# A minibinder on the helices and loops of a NusG-like domain

A proline lodged in a helix is the most distinctive residue of this site, its ring lying between leucine and isoleucine side chains with a lysine just beyond. The target is a NusG-like N-terminal domain-containing protein from Bacteroidales, and the binder is a helical miniprotein of 65 residues. All structures and binding effects described here are computed predictions, not measurements.

Target sequence: MNDFHTPVQDRPLWFVMRDLKRCNAKQPAYKLFKDLGMEVFTPMVWKLSVKHGKRCREEVPFIQDLLFVNGTRLAVDPIVEKYNTVQYRYLRGGYKIPMTVRETDMQRFIHAVESSENPCYYTPEEISSDMIGRKVRIVGGPLDGYEGNLQKIQGAHIKRLFVELPSLLAAAVEVQPEYIQLL

Starting binder: GYEELKDLVAGFTAEQTISLLAQIAARKGDKEAEKLFKEMKKYYEKGDKKKFEEVRDKLIKRLSQ

A model of the two together, with the target as the first chain:
Amino acid sequence: MNDFHTPVQDRPLWFVMRDLKRCNAKQPAYKLFKDLGMEVFTPMVWKLSVKHGKRCREEVPFIQDLLFVNGTRLAVDPIVEKYNTVQYRYLRGGYKIPMTVRETDMQRFIHAVESSENPCYYTPEEISSDMIGRKVRIVGGPLDGYEGNLQKIQGAHIKRLFVELPSLLAAAVEVQPEYIQLL
Amino acid sequence: GYEELKDLVAGFTAEQTISLLAQIAARKGDKEAEKLFKEMKKYYEKGDKKKFEEVRDKLIKRLSQ
């Protein structure tokens, strides 16, 4: 509980942020916020690379310039001002209204992808109606209580559930068939 | 880390510092950090800038461990 005296509008929100640095920068924005001790999320994927003739694995952001930061405007604004390499993303049609994600949506998404060994991430542009399968509820397992659509893949034995951050990002996470309840 | 956080808040207003450190301290769940935070806020409310900054630096060091 953080009921220390602050202004009424000073509750932390999940801001959608943009990292302006080039890929493979020494301190990308998600590391910057993490090093400051703030809560930050960006979907990470493993990438195979070859360094000095040796194979190595490194974990990199799925979308290099996308991250989500939990904070207040009061705390985050001066960070954005100091570090010219990170920006808020803003709502379309609004004058400088920061884009945010609901706390419950963010936590549901994080839990789903962190509970899965191999989440498949998609941008909104990558998802078409022919990828969307039956609506289901998960009963049992780590995703108990989740609702969403199964990913529609011809001939696939592995069932995956779409979990979304609306208009921003989706993940298809593996679910066991025995936990699937058709709706 | 400590040096980054200290350098950052040196340019902050007291209100910005309070907002940032409240969040970081809450994530730590550290009772000593909570005590320092409340003490820092007390000096802010009294208008004691010198004591506020002294406690602020102790808090940042604690949070950076």

In the starting model, the binder's first helix lies against Leu36, Ile79 and Lys82 of the target, and the following loop meets the proline, Pro78. The binder's second helix runs from the target's Leu74 and Ala75 toward its Gly37 to Glu39 loop and the strand at Asn70. Each trial makes one mutation in the running best, initially this design.

## The rim by the target's Leu74 and the binder's third helix

With Glu15Ala on the binder, predicted affinity about matches the running best, which stays in place. Glu15, in the second helix, only grazes the target's Leu74, and alanine just brushes Leu74 and Val8. The hydrogen bond from the binder's Ser19 to the target's Asp10 also disappears, so neither that bond nor the glutamate seems essential.

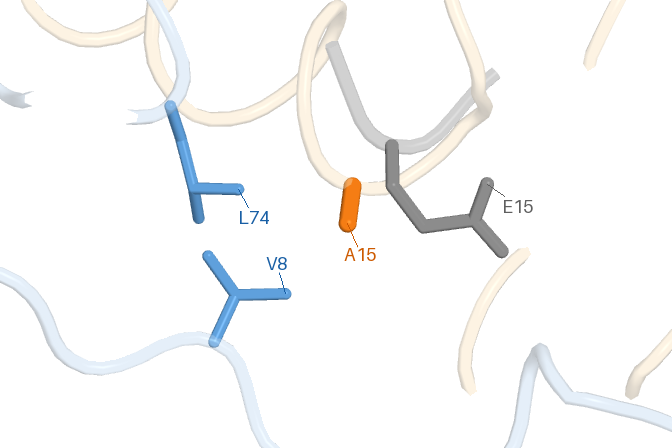
Glu15Ala near the target's Val8 and Leu74, with the old side chain in gray, the new one in orange and target residues in blue. These views use one predicted model apiece and draw its polar contacts as dashes; the description keeps to bonds found in a majority of the models.

The Phe37Leu variant is predicted to bind less strongly than the running best. Neither residue at this third-helix position keeps contact with the target, yet the binder loses hydrogen bonds from Ser19 to the target's Asp10 and from Gln23 to the backbone of the target's Asn70. The effect is presumably indirect, perhaps because the smaller leucine gives the second helix less support.

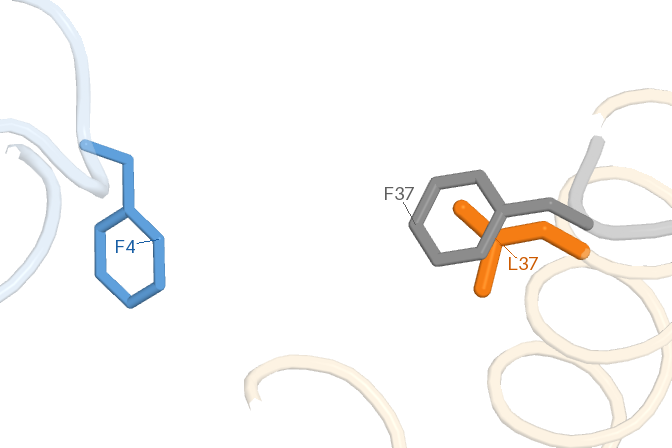
Phe37Leu, shown with the target's Phe4.

## Where the first two helices meet the target

If Gln23Tyr is made, binding is likely to be far poorer. Gln23, in the second helix, hydrogen bonds to the backbone of the target's Asn70, whereas the tyrosine variant cannot be placed on the target with confidence. A slim, flexible amide is well suited to reaching a strand's backbone, and a rigid ring probably cannot take over that geometry.

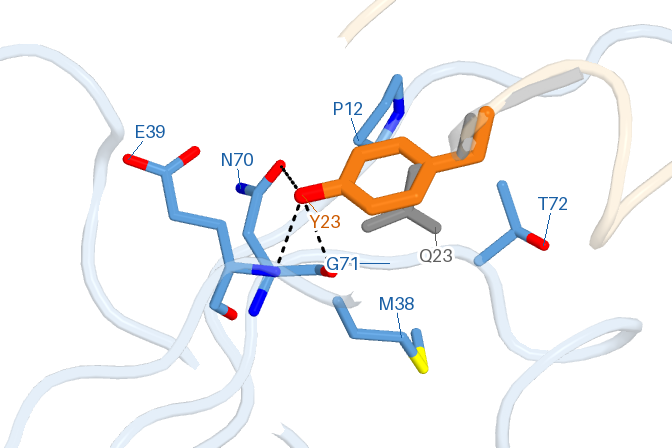
Gln23Tyr among the target's Pro12, Met38, Glu39, Asn70, Gly71 and Thr72.

Under Leu8Glu, predicted affinity drops sharply. Leu8 extends from the first helix to pack against the target's Leu36, Ile79 and Lys82, and with glutamate no reliable binding mode emerges. The likely problem is the cost of stripping water from a carboxylate in a greasy patch, which the nearby lysine apparently cannot offset.

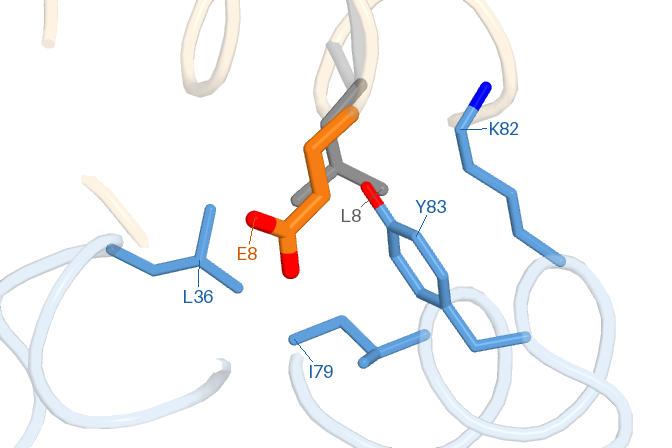
Leu8Glu, with the variant laid onto the earlier design's pose beside the target's Leu36, Ile79, Lys82 and Tyr83.

Arg27Thr brings a large loss in computed affinity. From the second helix, Arg27 hydrogen bonds to the backbone of the target's Gly37 and lies along Met38 and Glu39. Threonine makes only glancing contact with Gly37, and the binder's Ser19 again lets go of the target's Asp10. The short side chain seems unable to span the gap to this loop.

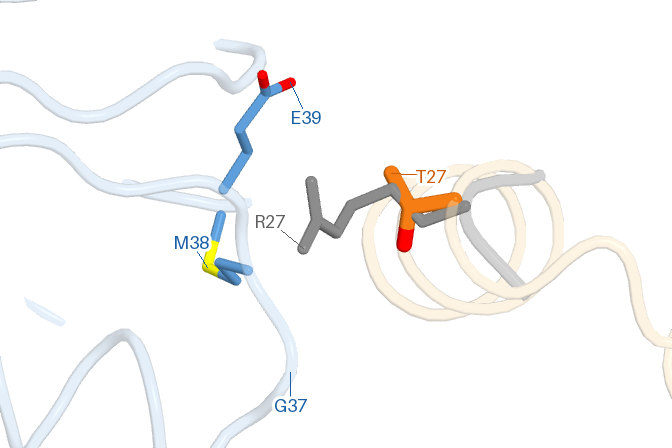
Arg27Thr beside the target's Gly37, Met38 and Glu39.

Ser19Tyr likely makes a much looser binder than the running best. Ser19, also in the second helix, sits against the target's Leu74 and hydrogen bonds to its Asp10 and Thr72. The tyrosine variant has no dependable pose. Tyrosine keeps a hydroxyl but carries it much farther out, so the ring is probably too large for such a close approach.

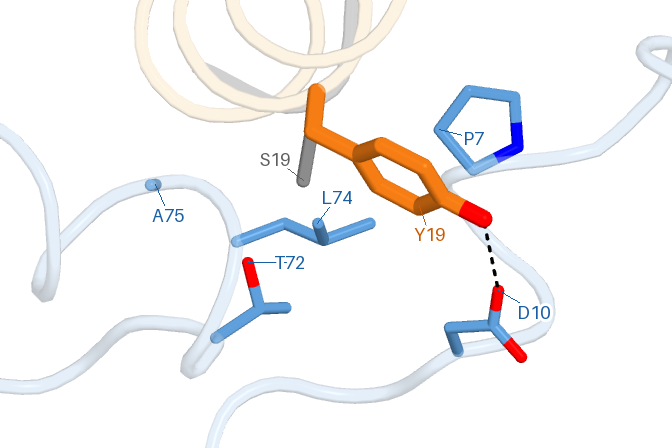
Ser19Tyr with the target's Pro7, Asp10, Thr72, Leu74 and Ala75.

## Along the target's Leu74 to Pro78 helix

With Glu15Asp, predicted affinity is about level with the running best, and the mutation is not kept. Aspartate rests against the target's Leu74, which glutamate only skims, while the bond from the binder's Ser19 to the target's Asp10 is lost. Together with the alanine result, this suggests a rim position where length and charge matter little.

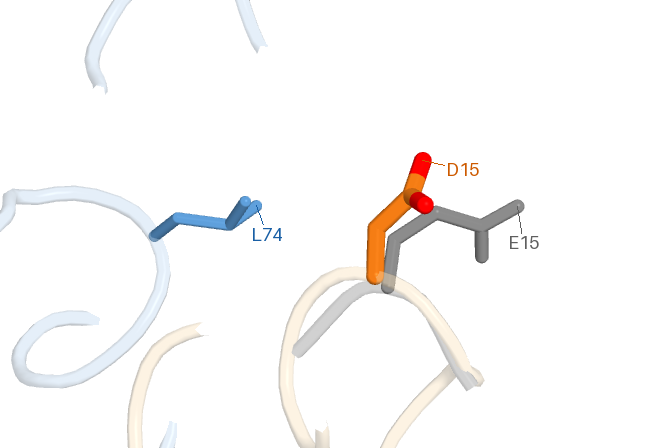
Glu15Asp next to the target's Leu74.

The Leu20Thr variant is expected to bind far less strongly than the running best. Leu20, midway along the second helix, packs against the target's Met38 and Ala75, and with threonine the complex becomes uncertain. Threonine is shorter, more polar and less comfortable in a helix, so it plausibly leaves this hydrophobic surface poorly covered.

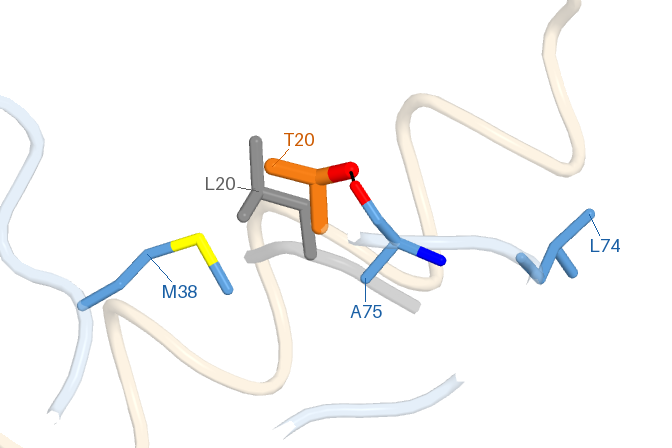
Leu20Thr facing the target's Met38, Leu74 and Ala75.

If Phe12Met is made, binding is likely to be better, and this variant becomes the running best. Position 12 lies in the loop between the binder's first two helices, and both residues pack on the target's Pro78. With the partner unchanged, the contacts do not explain the gain. One possibility is that flexible methionine settles against the proline more easily than a rigid phenyl ring.

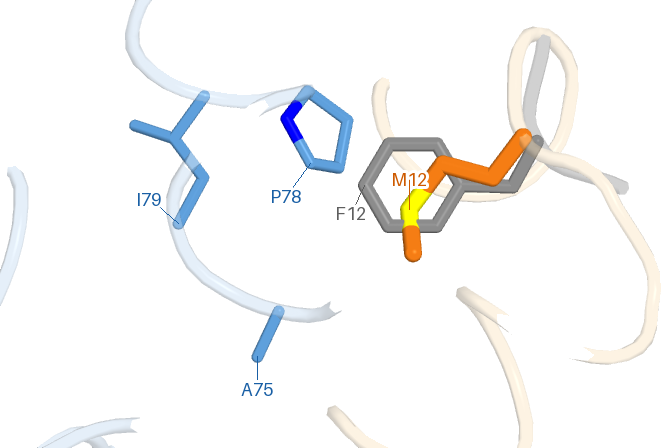
Phe12Met with the target's Ala75, Pro78 and Ile79.

Under Gln16Met, made in the design that now carries Met12, predicted affinity falls steeply. Gln16, early in the second helix, lies against the target's Leu74 and Pro78, and so does methionine. A greasier side chain might seem a natural match for those partners, and the contacts offer no reason for the loss.

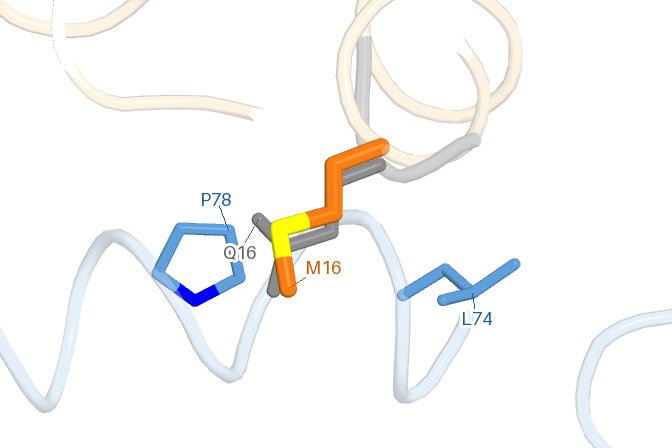
Gln16Met against the target's Leu74 and Pro78.

Gln16Lys gives a large loss in computed affinity. Lysine preserves the packing on the target's Leu74 and Pro78, but the binder's Gln23 loses its hydrogen bond to the backbone of the target's Asn70. That may reflect a shift of the second helix, although methionine fares badly without losing this bond, so it cannot be the general explanation at position 16.

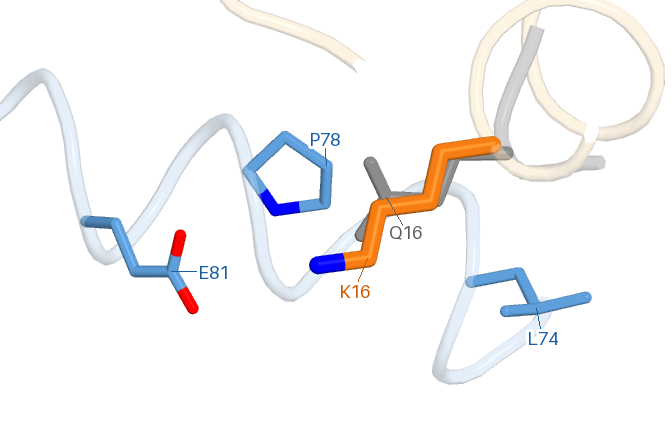
Gln16Lys with the target's Leu74, Pro78 and Glu81.

## The third helix and the face of the second

Glu45Asp likely leaves the binder neither tighter nor looser, and the running best stands. Neither acid at this third-helix position makes lasting contact with the target. Elsewhere, the binder's Asp7 gains packing against the target's Lys82, with no evident benefit. Shortening a side chain outside the interface while keeping its charge appears harmless here.

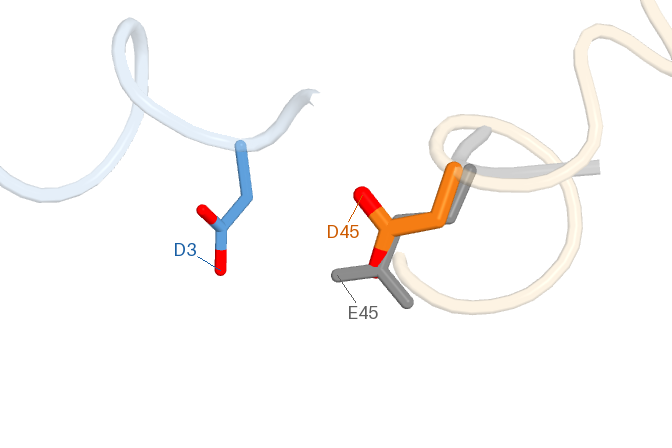
Glu45Asp, shown with the target's Asp3.

With Gln16Tyr, predicted affinity is far below the running best. Where glutamine fits against the target's Leu74 and Pro78, tyrosine yields no trustworthy arrangement of the complex. Its bulk may add a problem of its own, but the slimmer replacements show that size is not the only constraint.

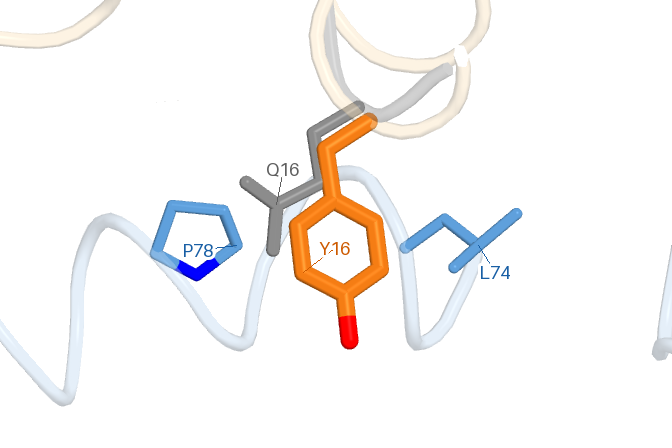
Gln16Tyr beside the target's Leu74 and Pro78.

The Gln16Glu variant is predicted to bind much less strongly than the running best. Glutamate has almost the shape of glutamine and still packs on the target's Leu74 and Pro78, so again the contacts are uninformative. Hydrophobic, aromatic, positive and negative replacements all fare badly, which suggests that the neutral amide itself matters, perhaps partly for the binder's own structure.

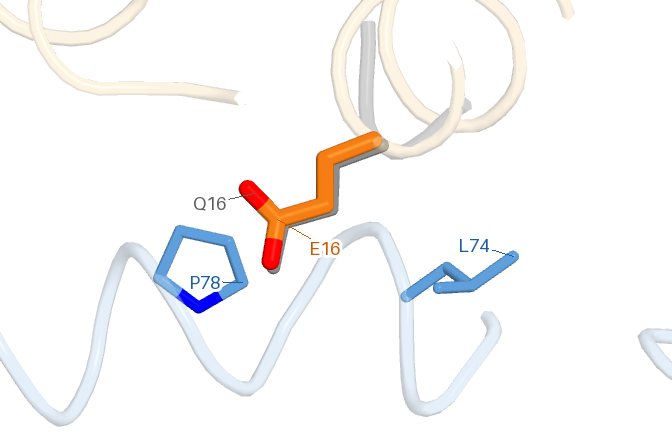
Gln16Glu against the target's Leu74 and Pro78.

## Around the target's Asp35 to Glu39

If Arg27Gln is made, binding is likely to be poorer. Glutamine still packs against the target's Glu39 but gives up arginine's contact with Met38 and its hydrogen bond to the Gly37 backbone. New packing between the binder's Ile24 and the target's Leu36 does not make up the difference. Glutamine reaches farther than threonine, which may explain its milder penalty, but the loop seems to prefer arginine's full length and guanidinium group.

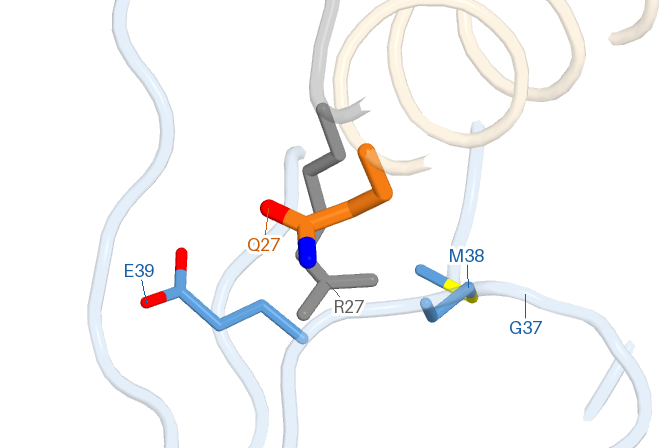
Arg27Gln beside the target's Gly37, Met38 and Glu39.

Under Leu20Tyr, predicted affinity holds roughly steady, so the running best keeps its leucine. Tyrosine retains the packing on the target's Met38 and Ala75 and adds a hydrogen bond to the backbone of Leu36. Near the target's N-terminus, the binder's Ala14 now packs on Phe4, its Glu15 packs on Thr6, and its Tyr44 hydrogen bonds to the Phe4 backbone. These additions bring no clear gain. Set beside threonine, the result suggests that position 20 needs enough nonpolar bulk and has room for a ring.

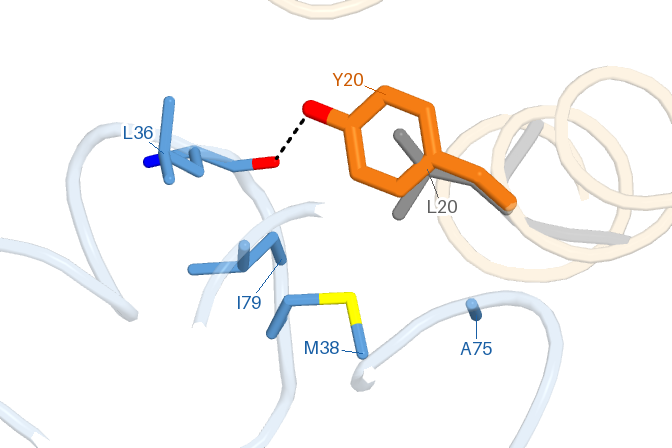
Leu20Tyr among the target's Leu36, Met38, Ala75 and Ile79.

Glu4Gln gives a gain in computed affinity and becomes the running best. Glu4, in the first helix, hydrogen bonds to the target's Gln27 but sits close to the like charge of its Asp35. Glutamine keeps the hydrogen bond and also packs on the target's Tyr83. The amide probably helps by removing the repulsion while preserving the side chain's shape and ability to hydrogen bond.

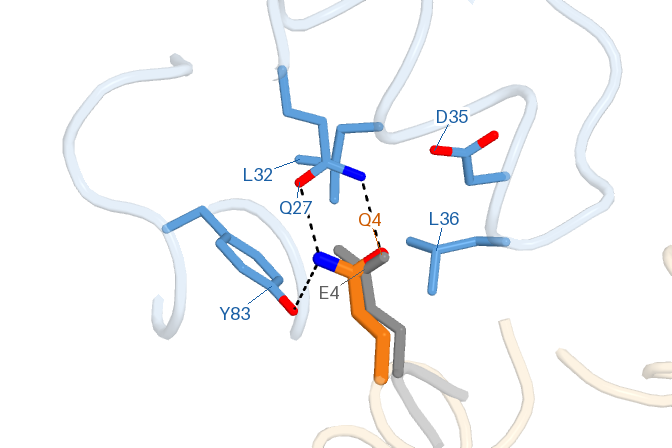
Glu4Gln with the target's Gln27, Leu32, Asp35, Leu36 and Tyr83.

## What this target wants from a binder

The best design overall is Glu4Gln + Phe12Met. It is predicted to bind better than the starting design, and its interface is modelled with confidence.

Final binder: GYEQLKDLVAGMTAEQTISLLAQIAARKGDKEAEKLFKEMKKYYEKGDKKKFEEVRDKLIKRLSQ

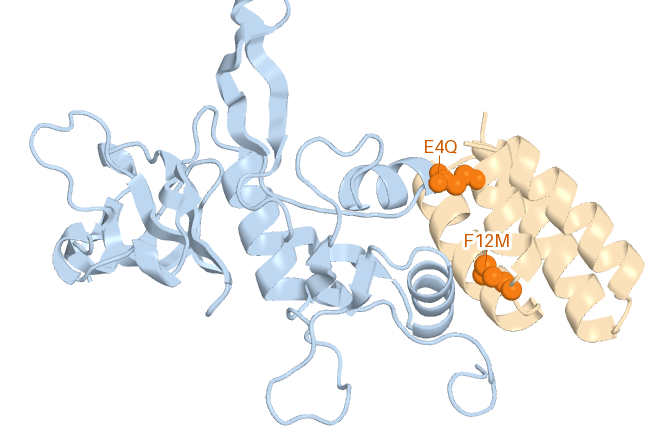
The whole final complex, with the target in pale blue, the binder in pale orange and the side chains that differ from the start as orange spheres.

The predictions favor a nonpolar center: the binder's Leu8 against the target's Leu36, Pro78, Ile79 and Lys82, methionine at binder position 12 on Pro78, and leucine or tyrosine at binder position 20 over Met38 and Ala75. The binder's Leu5 and Ile24 extend this packing and its Asp7 forms a salt bridge with the target's Lys82, though none of these is tested by mutation.

Around that center, the models prefer polar side chains of particular sizes. On the binder, Gln16 lies over the target's Leu74 and Pro78, little Ser19 bonds to Thr72, Gln23 reaches the Asn70 backbone, and the long Arg27 reaches the Gly37 backbone. Near the target's Asp35, a neutral amide at binder position 4 is preferred to an acid.

They argue against an acid at binder position 8, a small polar residue at 20, tyrosine at 19 or 23, a shorter side chain at 27, and any of the tested replacements for Gln16. Binder positions 15 and 45 tolerate the changes tried, but the binder's Phe37 is best retained even though it has no steady contact with the target.